# Mutating a helical minibinder against a bacterial zinc transporter

The target is a bacterial zinc transporter, or possibly one domain of it, and the binder is a helical miniprotein of 81 residues.

Target sequence: MSHHDHDDHHHNDGHAHAHSHSHHHDHAPAEMSFPEKMIKLLDHWIKHNDEHAKTYKGWADQARQNHLGRAALLIEEAAAMNLAVNEKFEQARALVDKK

Starting binder sequence: SSPRGRRIRQALAATLAKRLRNMIKEVEKEGKSALPLVERILARVKAMIASIYKRIPEKQKEELDRLVKELEETIAKTKAQ

Predicted complex (target, then binder):
């Protein structure tokens, strides 16, 4: 069981809080345009979904080896669905990048 | 299209080919009891193939077509047993 039960107080320079007067020394976070933010988010999602698809494929192989062949078929489908989702994200990214 | 988009589509096509091979193995091993699930999955595999078919290499199109035909033949033989 992880130990960290926490009353945390957000008192940093994460400028998305309602406390919006925190202009500082460092470069303003708003320099990244929304299209640039979307591209980074889509790239992140593509990478994570690809990692998940690989994990699902590995566990489907284990399931098959352990006489759970029908479950393995469905887990393999989930992996393929992640790759299909990534294809949509890539299309969306291409449209954002045209702006 | 983008190089990454091409890689994603080709990876999906390769994954679908592997899924079809595993579906064939499952029917060969389990016989008629596997058919309800395998037939439902095959319908969804075909929909995914269709979604990328025009944008994958000819060799992958040929492989997917062959595997779908092989699985359909395996299903038909199993039903006839």
């Amino acid at each position: 069981m992880s130990h960290h039960d926490h009353d945390d107080h957000h008192h940093n320079d994460g400028h998305a809080h309602a406390h919006s007067h925190s202009h500082h020394h460092d470069h303003a976070p708003a320099e990244m345009s929304f299209p640039e933010k979307m591209i980074k988010l889509l790239d992140h999602w593509i990478k994570h979904n690809d990692e998940h698809a690989k994990t699902y494929k590995g566990w489907a192989d284990q399931a098959r080896q352990n006489h759970l062949g029908r479950a393995a078929l469905l887990i393999e489908e989930a992996a393929a669905m992640n790759l299909a989702v990534n294809e949509k994200f890539e299309q969306a990214r291409a449209l954002v990048d045209k702006k | 299209s983008s190089p990454r988009g091409r890689r994603i589509r080709q990876a999906l096509a390769a994954t679908l080919a592997k899924r079809l091979r595993n579906m064939i193995k499952e029917v060969e091993k389990e016989g008629k009891s596997a058919l309800p699930l395998v037939e439902r999955i095959l319908a969804r595999v075909k929909a995914m193939i269709a979604s990328i078919y025009k944008r994958i290499p000819e060799k992958q199109k040929e492989e997917l077509d062959r595997l779908v035909k092989e699985l359909e033949e395996t299903i038909a033989k199993t039903k006839a047993q």

The site lies on the target's helices. Its middle is largely nonpolar, with L73, L74, A80, M81, L83 and A84 set among the acidic E76, E77, E87 and E90 and flanked by the basic K57, R64 and R70. The binder meets this surface with its first two helices.

All structures and binding effects here come from modelling, so experiments could tell a different story. Each mutant is built on and compared with the reference, the best design so far, which at first is the starting binder. Mutations are always in the binder.

## 1. R44Y

R44, on the binder's second helix, lies against target E77 and forms a salt bridge with it. With tyrosine here, predicted binding is much weaker, and the mutation is dropped. The model cannot place this mutant reliably, so its contacts are unknown. Losing the positive charge opposite E77 is a plausible cause.

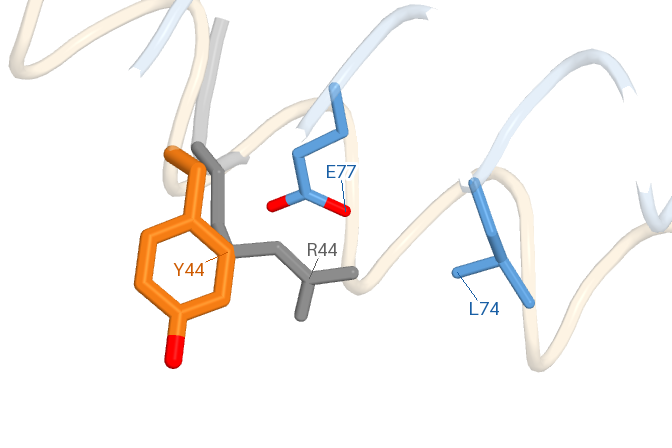
R44Y near target L74 and E77, with the old side chain in gray, the new one in orange and target residues in blue. Dashes in these pictures mark polar contacts in a single prediction; some don't hold up in repeat predictions, and the text doesn't count them.

## 2. M48Q

One turn along the same helix, M48 packs against target A80 and M81. Glutamine is predicted to boost binding, and this mutant becomes the reference. Q48 only grazes target A80, M81 and A84, so the contacts do not account for the gain. Perhaps the position is partly exposed to water and suits a polar side chain of similar length.

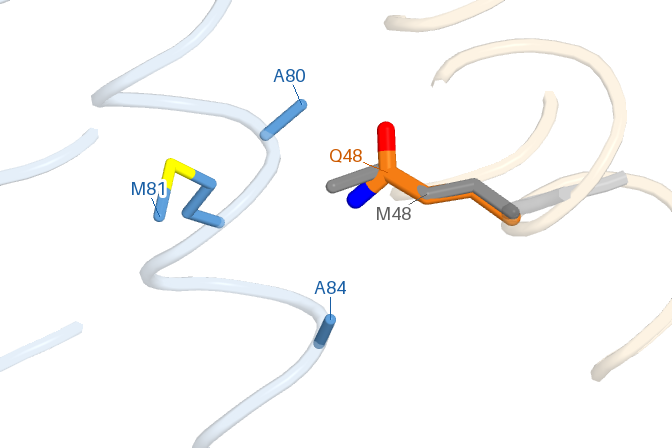
M48Q with target A80, M81 and A84.

## 3. R44T

Threonine now replaces the arginine that pairs with target E77. The modelled interface deteriorates sharply, and R44 stays. T44 hardly reaches E77; being short and neutral, it probably cannot stand in for a long, charged side chain. Its branched shape is also less comfortable in a helix.

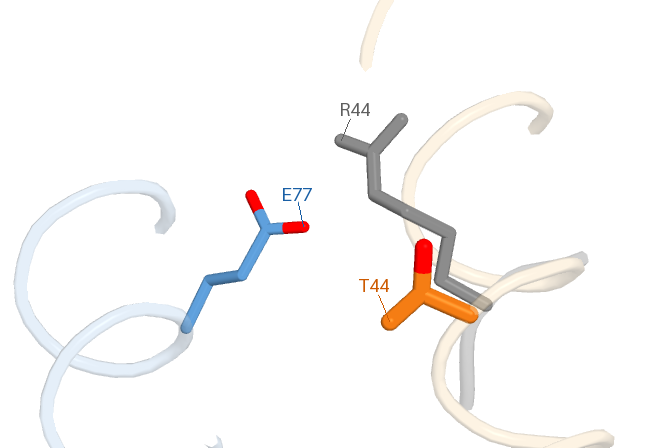
R44T with target E77.

## 4. E30S

E30, on the binder's first helix, makes a salt bridge with target R70. Serine leaves predicted binding essentially unchanged, and the reference keeps its glutamate. S30 makes only glancing contact with R70. The ion pair seems dispensable, possibly because binder E26, S33 and L37 also engage that arginine.

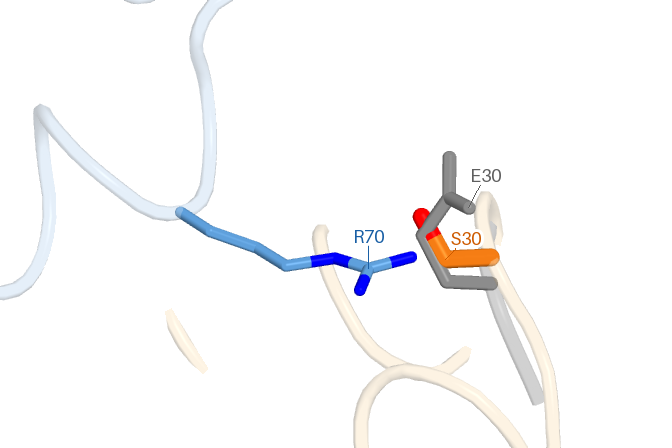
E30S with target R70.

## 5. Q48N

Q48 rests lightly on target A80, M81 and A84, and asparagine shortens it by a methylene while keeping the amide. This is expected to reduce affinity, so glutamine remains. N48 has no persistent contact with the target, and a backbone hydrogen bond between binder S33 and target R70 disappears. Shorter reach and asparagine's poorer helix propensity may together unsettle the second helix.

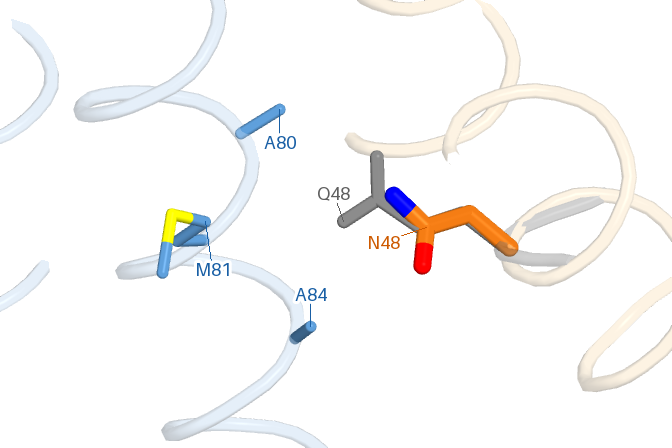
Q48N with target A80, M81 and A84.

## 6. K18L

K18, on the first helix, forms a salt bridge with target D61. Predicted binding is stronger with leucine, and the new reference carries M48Q+K18L. L18 makes no lasting target contact in this model, so the contacts offer no direct explanation. An exposed ion pair is often worth little, and leucine may help by favoring the helix or by removing a positive charge near target K57 and R64.

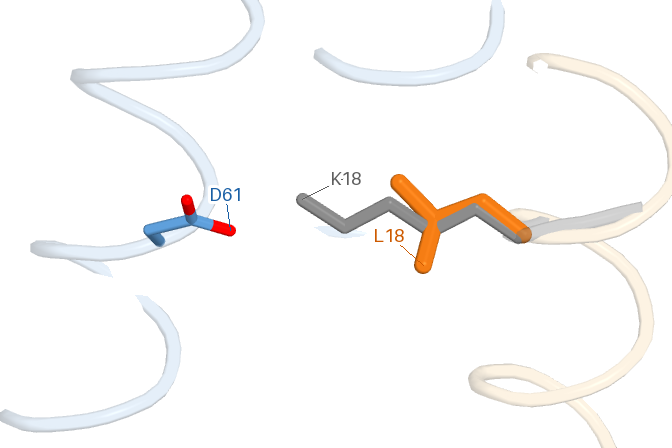
K18L with target D61.

## 7. Q48M

This mutation restores the original methionine, now alongside L18, in place of the glutamine that skims target A80, M81 and A84. It is predicted to destabilize the complex, and Q48 is retained. M48 again packs against A80 and M81. The preference for glutamine thus holds in both backgrounds, even though methionine makes the closer contact.

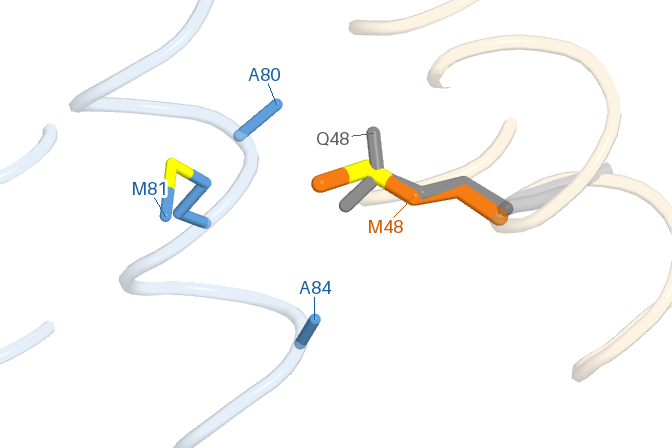
Q48M with target A80, M81 and A84.

## 8. N22S

N22, on the first helix, sits against target R64 and E76 and hydrogen bonds to E76. Serine is predicted to diminish binding severely and is not adopted. No trustworthy binding arrangement emerges for this mutant. Serine can donate a hydrogen bond, but may be too short to deliver it to E76.

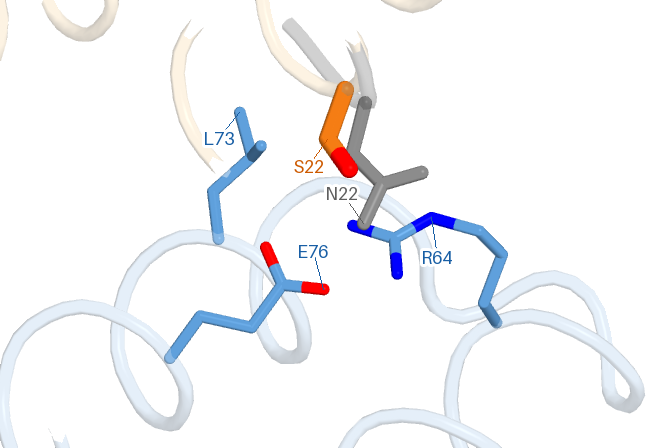
N22S with target R64, L73 and E76.

## 9. T15D

T15, also on the first helix, hydrogen bonds to target K57 and packs against K57 and A80. With aspartate the modelled interface deteriorates, so threonine stays. D15 does gain a salt bridge with K57, and it touches target L83. However, binder L12 loses its packing with target A80, N22 its packing with E76, and S33 its hydrogen bond to R70. A carboxylate at the edge of the nonpolar patch may shift the binder enough to outweigh the new ion pair.

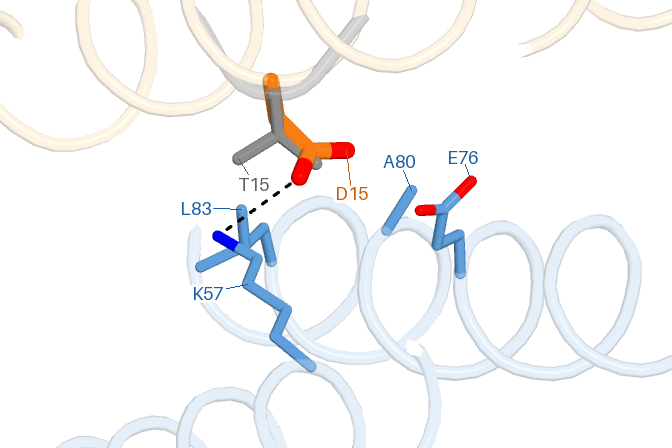
T15D with target K57, E76, A80 and L83.

## 10. Q48W

Tryptophan puts a large aromatic ring where Q48 brushes target A80, M81 and A84. The expected affinity falls steeply, and the reference is unchanged. W48 packs against A80 and M81, as methionine does, and both fare worse than glutamine. Nonpolar packing here apparently brings no net benefit, and the rigid ring may also crowd the neighboring helices.

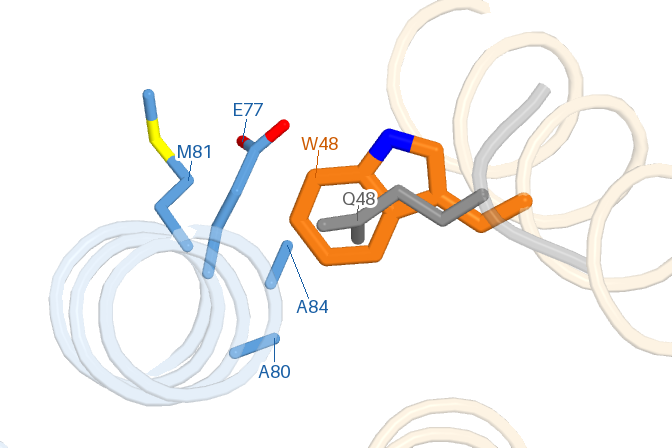
Q48W with target E77, A80, M81 and A84.

## 11. N22Y

Tyrosine replaces the asparagine that touches target R64 and hydrogen bonds to E76. Predicted binding is far weaker, and N22 is kept. Y22 still packs against both target residues, but the hydrogen bond is gone. Its hydroxyl probably lies too far out to serve E76, and packing alone does not seem to compensate.

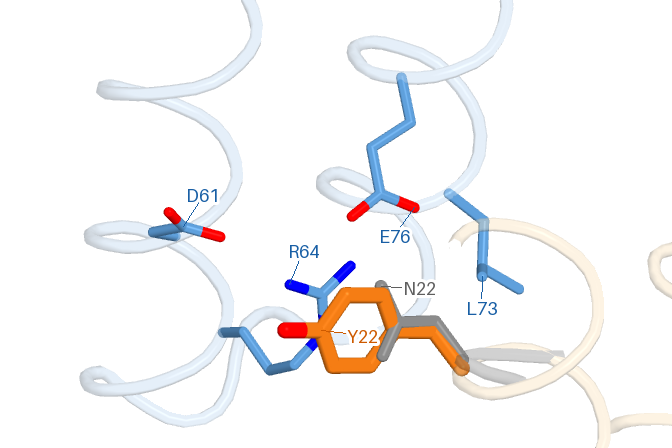
N22Y with target D61, R64, L73 and E76.

## 12. R44T

R44 still forms its salt bridge with target E77, and threonine is now tested in the M48Q+K18L background. The mutation is predicted to destabilize the complex greatly and is again set aside. This time T44 hydrogen bonds to E77, while binder R19 loses its own salt bridge to that glutamate. A neutral hydrogen bond appears to be a poor replacement for arginine's charge and reach.

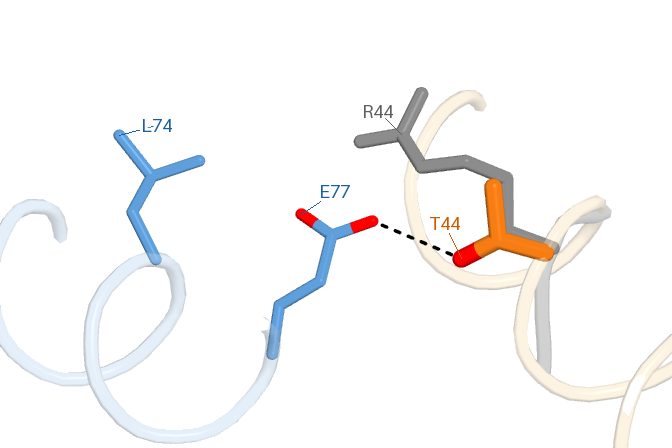
R44T with target L74 and E77.

## 13. I41D

I41, on the second helix, packs against target L73. Aspartate is expected to reduce affinity drastically, so isoleucine remains. The model finds no dependable placement for the mutant. The likely problem is a negative charge pushed against a leucine, close to the acidic target E77, where it would give up water without gaining a partner.

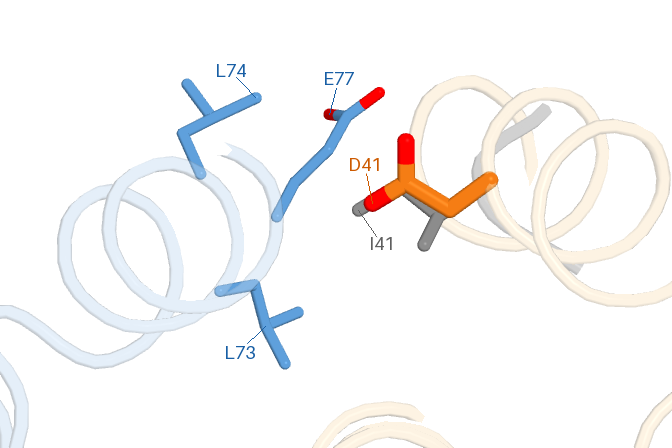
I41D with target L73, L74 and E77.

## 14. N22D

Aspartate keeps the shape of N22, which contacts target R64 and hydrogen bonds to E76, but swaps the amide for a carboxylate. The modelled interface deteriorates markedly, and the mutation is discarded. D22 forms a salt bridge with R64 but brings its negative charge close to E76. Binder M23 also loses its packing with target L73, and E26 its packing with R70. Taken with serine and tyrosine, this suggests that the position needs a neutral hydrogen bond donor of the right length.

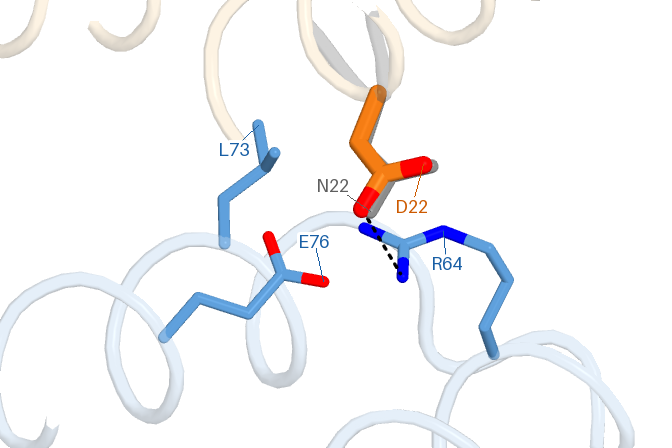
N22D with target R64, L73 and E76.

## 15. L16K

L16, on the first helix, has no consistent target contact in the reference. Lysine is predicted to diminish binding greatly, and leucine stays. K16 makes no stable contact either, but its neighbors suffer: binder R9 loses its salt bridge with target E87, L12 its packing with A80, and T15 its packing with K57. L16 may support the binder's own fold or the seating of this helix, a role that a charged residue would fill badly.

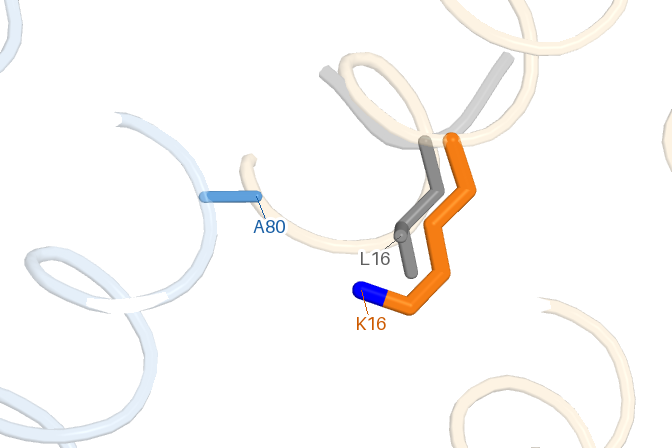
L16K with target A80.

## 16. R55Y

R55, in a binder loop after the second helix, forms a salt bridge with target E87. Predicted binding is weaker with tyrosine, so the arginine is retained. Y55 keeps no regular contact with the target. The lost ion pair probably contributes, even though binder R9 also pairs with E87 in the reference.

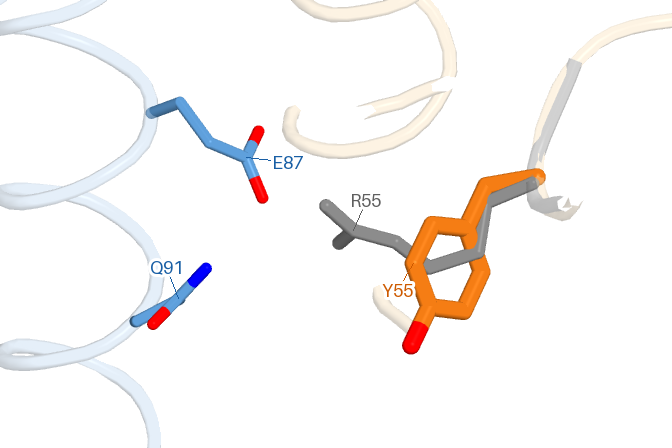
R55Y with target E87 and Q91.

## 17. R19L

R19, on the first helix, packs against target E76, E77 and A80 and forms a salt bridge with E77. Leucine is expected to enhance affinity substantially, and the mutation is carried forward. L19 packs against target L73 and E77. Binder T15 gains contact with target A79 and I41 with E77, while N22 loses its packing with E76. A compact nonpolar residue probably seals the patch around L73 better than a partly buried arginine, with binder R44 still there to balance the charge of E77.

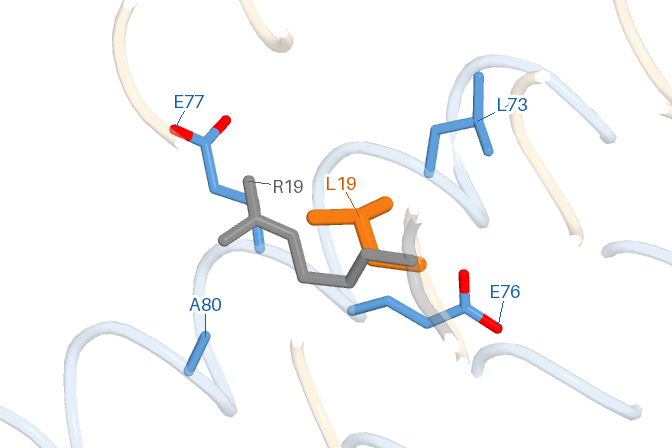
R19L with target L73, E76, E77 and A80.

## The final design

The best design overall is M48Q+K18L+R19L. Its predicted binding is much stronger than that of the starting binder, and its interface is modelled with confidence.

Final binder sequence: SSPRGRRIRQALAATLALLLRNMIKEVEKEGKSALPLVERILARVKAQIASIYKRIPEKQKEELDRLVKELEETIAKTKAQ

In this complex binder L18 packs against target K57 and L16 against A80, while N22 keeps its hydrogen bond to E76.

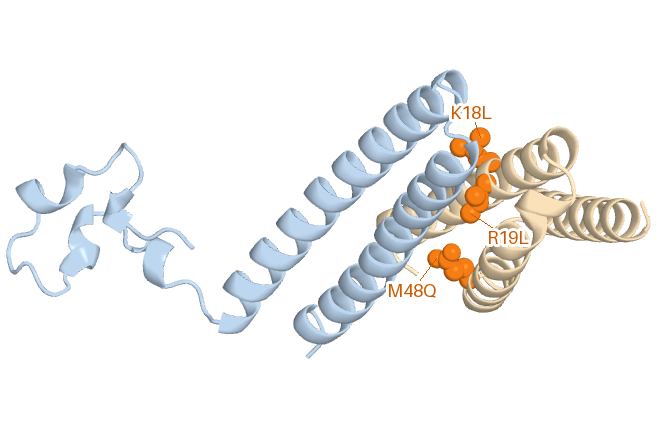
The whole final complex, with the target in pale blue, the binder in pale orange and the side chains that differ from the start as orange spheres.

## What this target wants from a binder

The predictions favor a nonpolar center, with binder L19 and I41 against target L73 and leucine at binder positions 16 and 18. Binder L12, M23 and L37 add to the packing, and R4 and R9 pair with acidic target residues, though none of these is tested by mutation.

Around that center, the models prefer particular polar partners: arginine at binder position 44 for target E77, asparagine at 22 for E76, threonine at 15 for K57, and arginine at 55 for E87. Changes at 22 and 44 carry especially large predicted costs. Binder position 48 does best with glutamine, ahead of both the shorter amide and the hydrophobic residues tried, while position 30 tolerates serine.

The predictions argue against charge at binder positions 16 and 41, aspartate at 15 and 22, and aromatic rings at 22, 44, 48 and 55. They also favor judging each salt bridge by its surroundings. Giving up those of binder K18 and R19 for leucine improves modelled binding, whereas the mutants that gain one through D15 or D22 lose other contacts and are predicted to bind more weakly.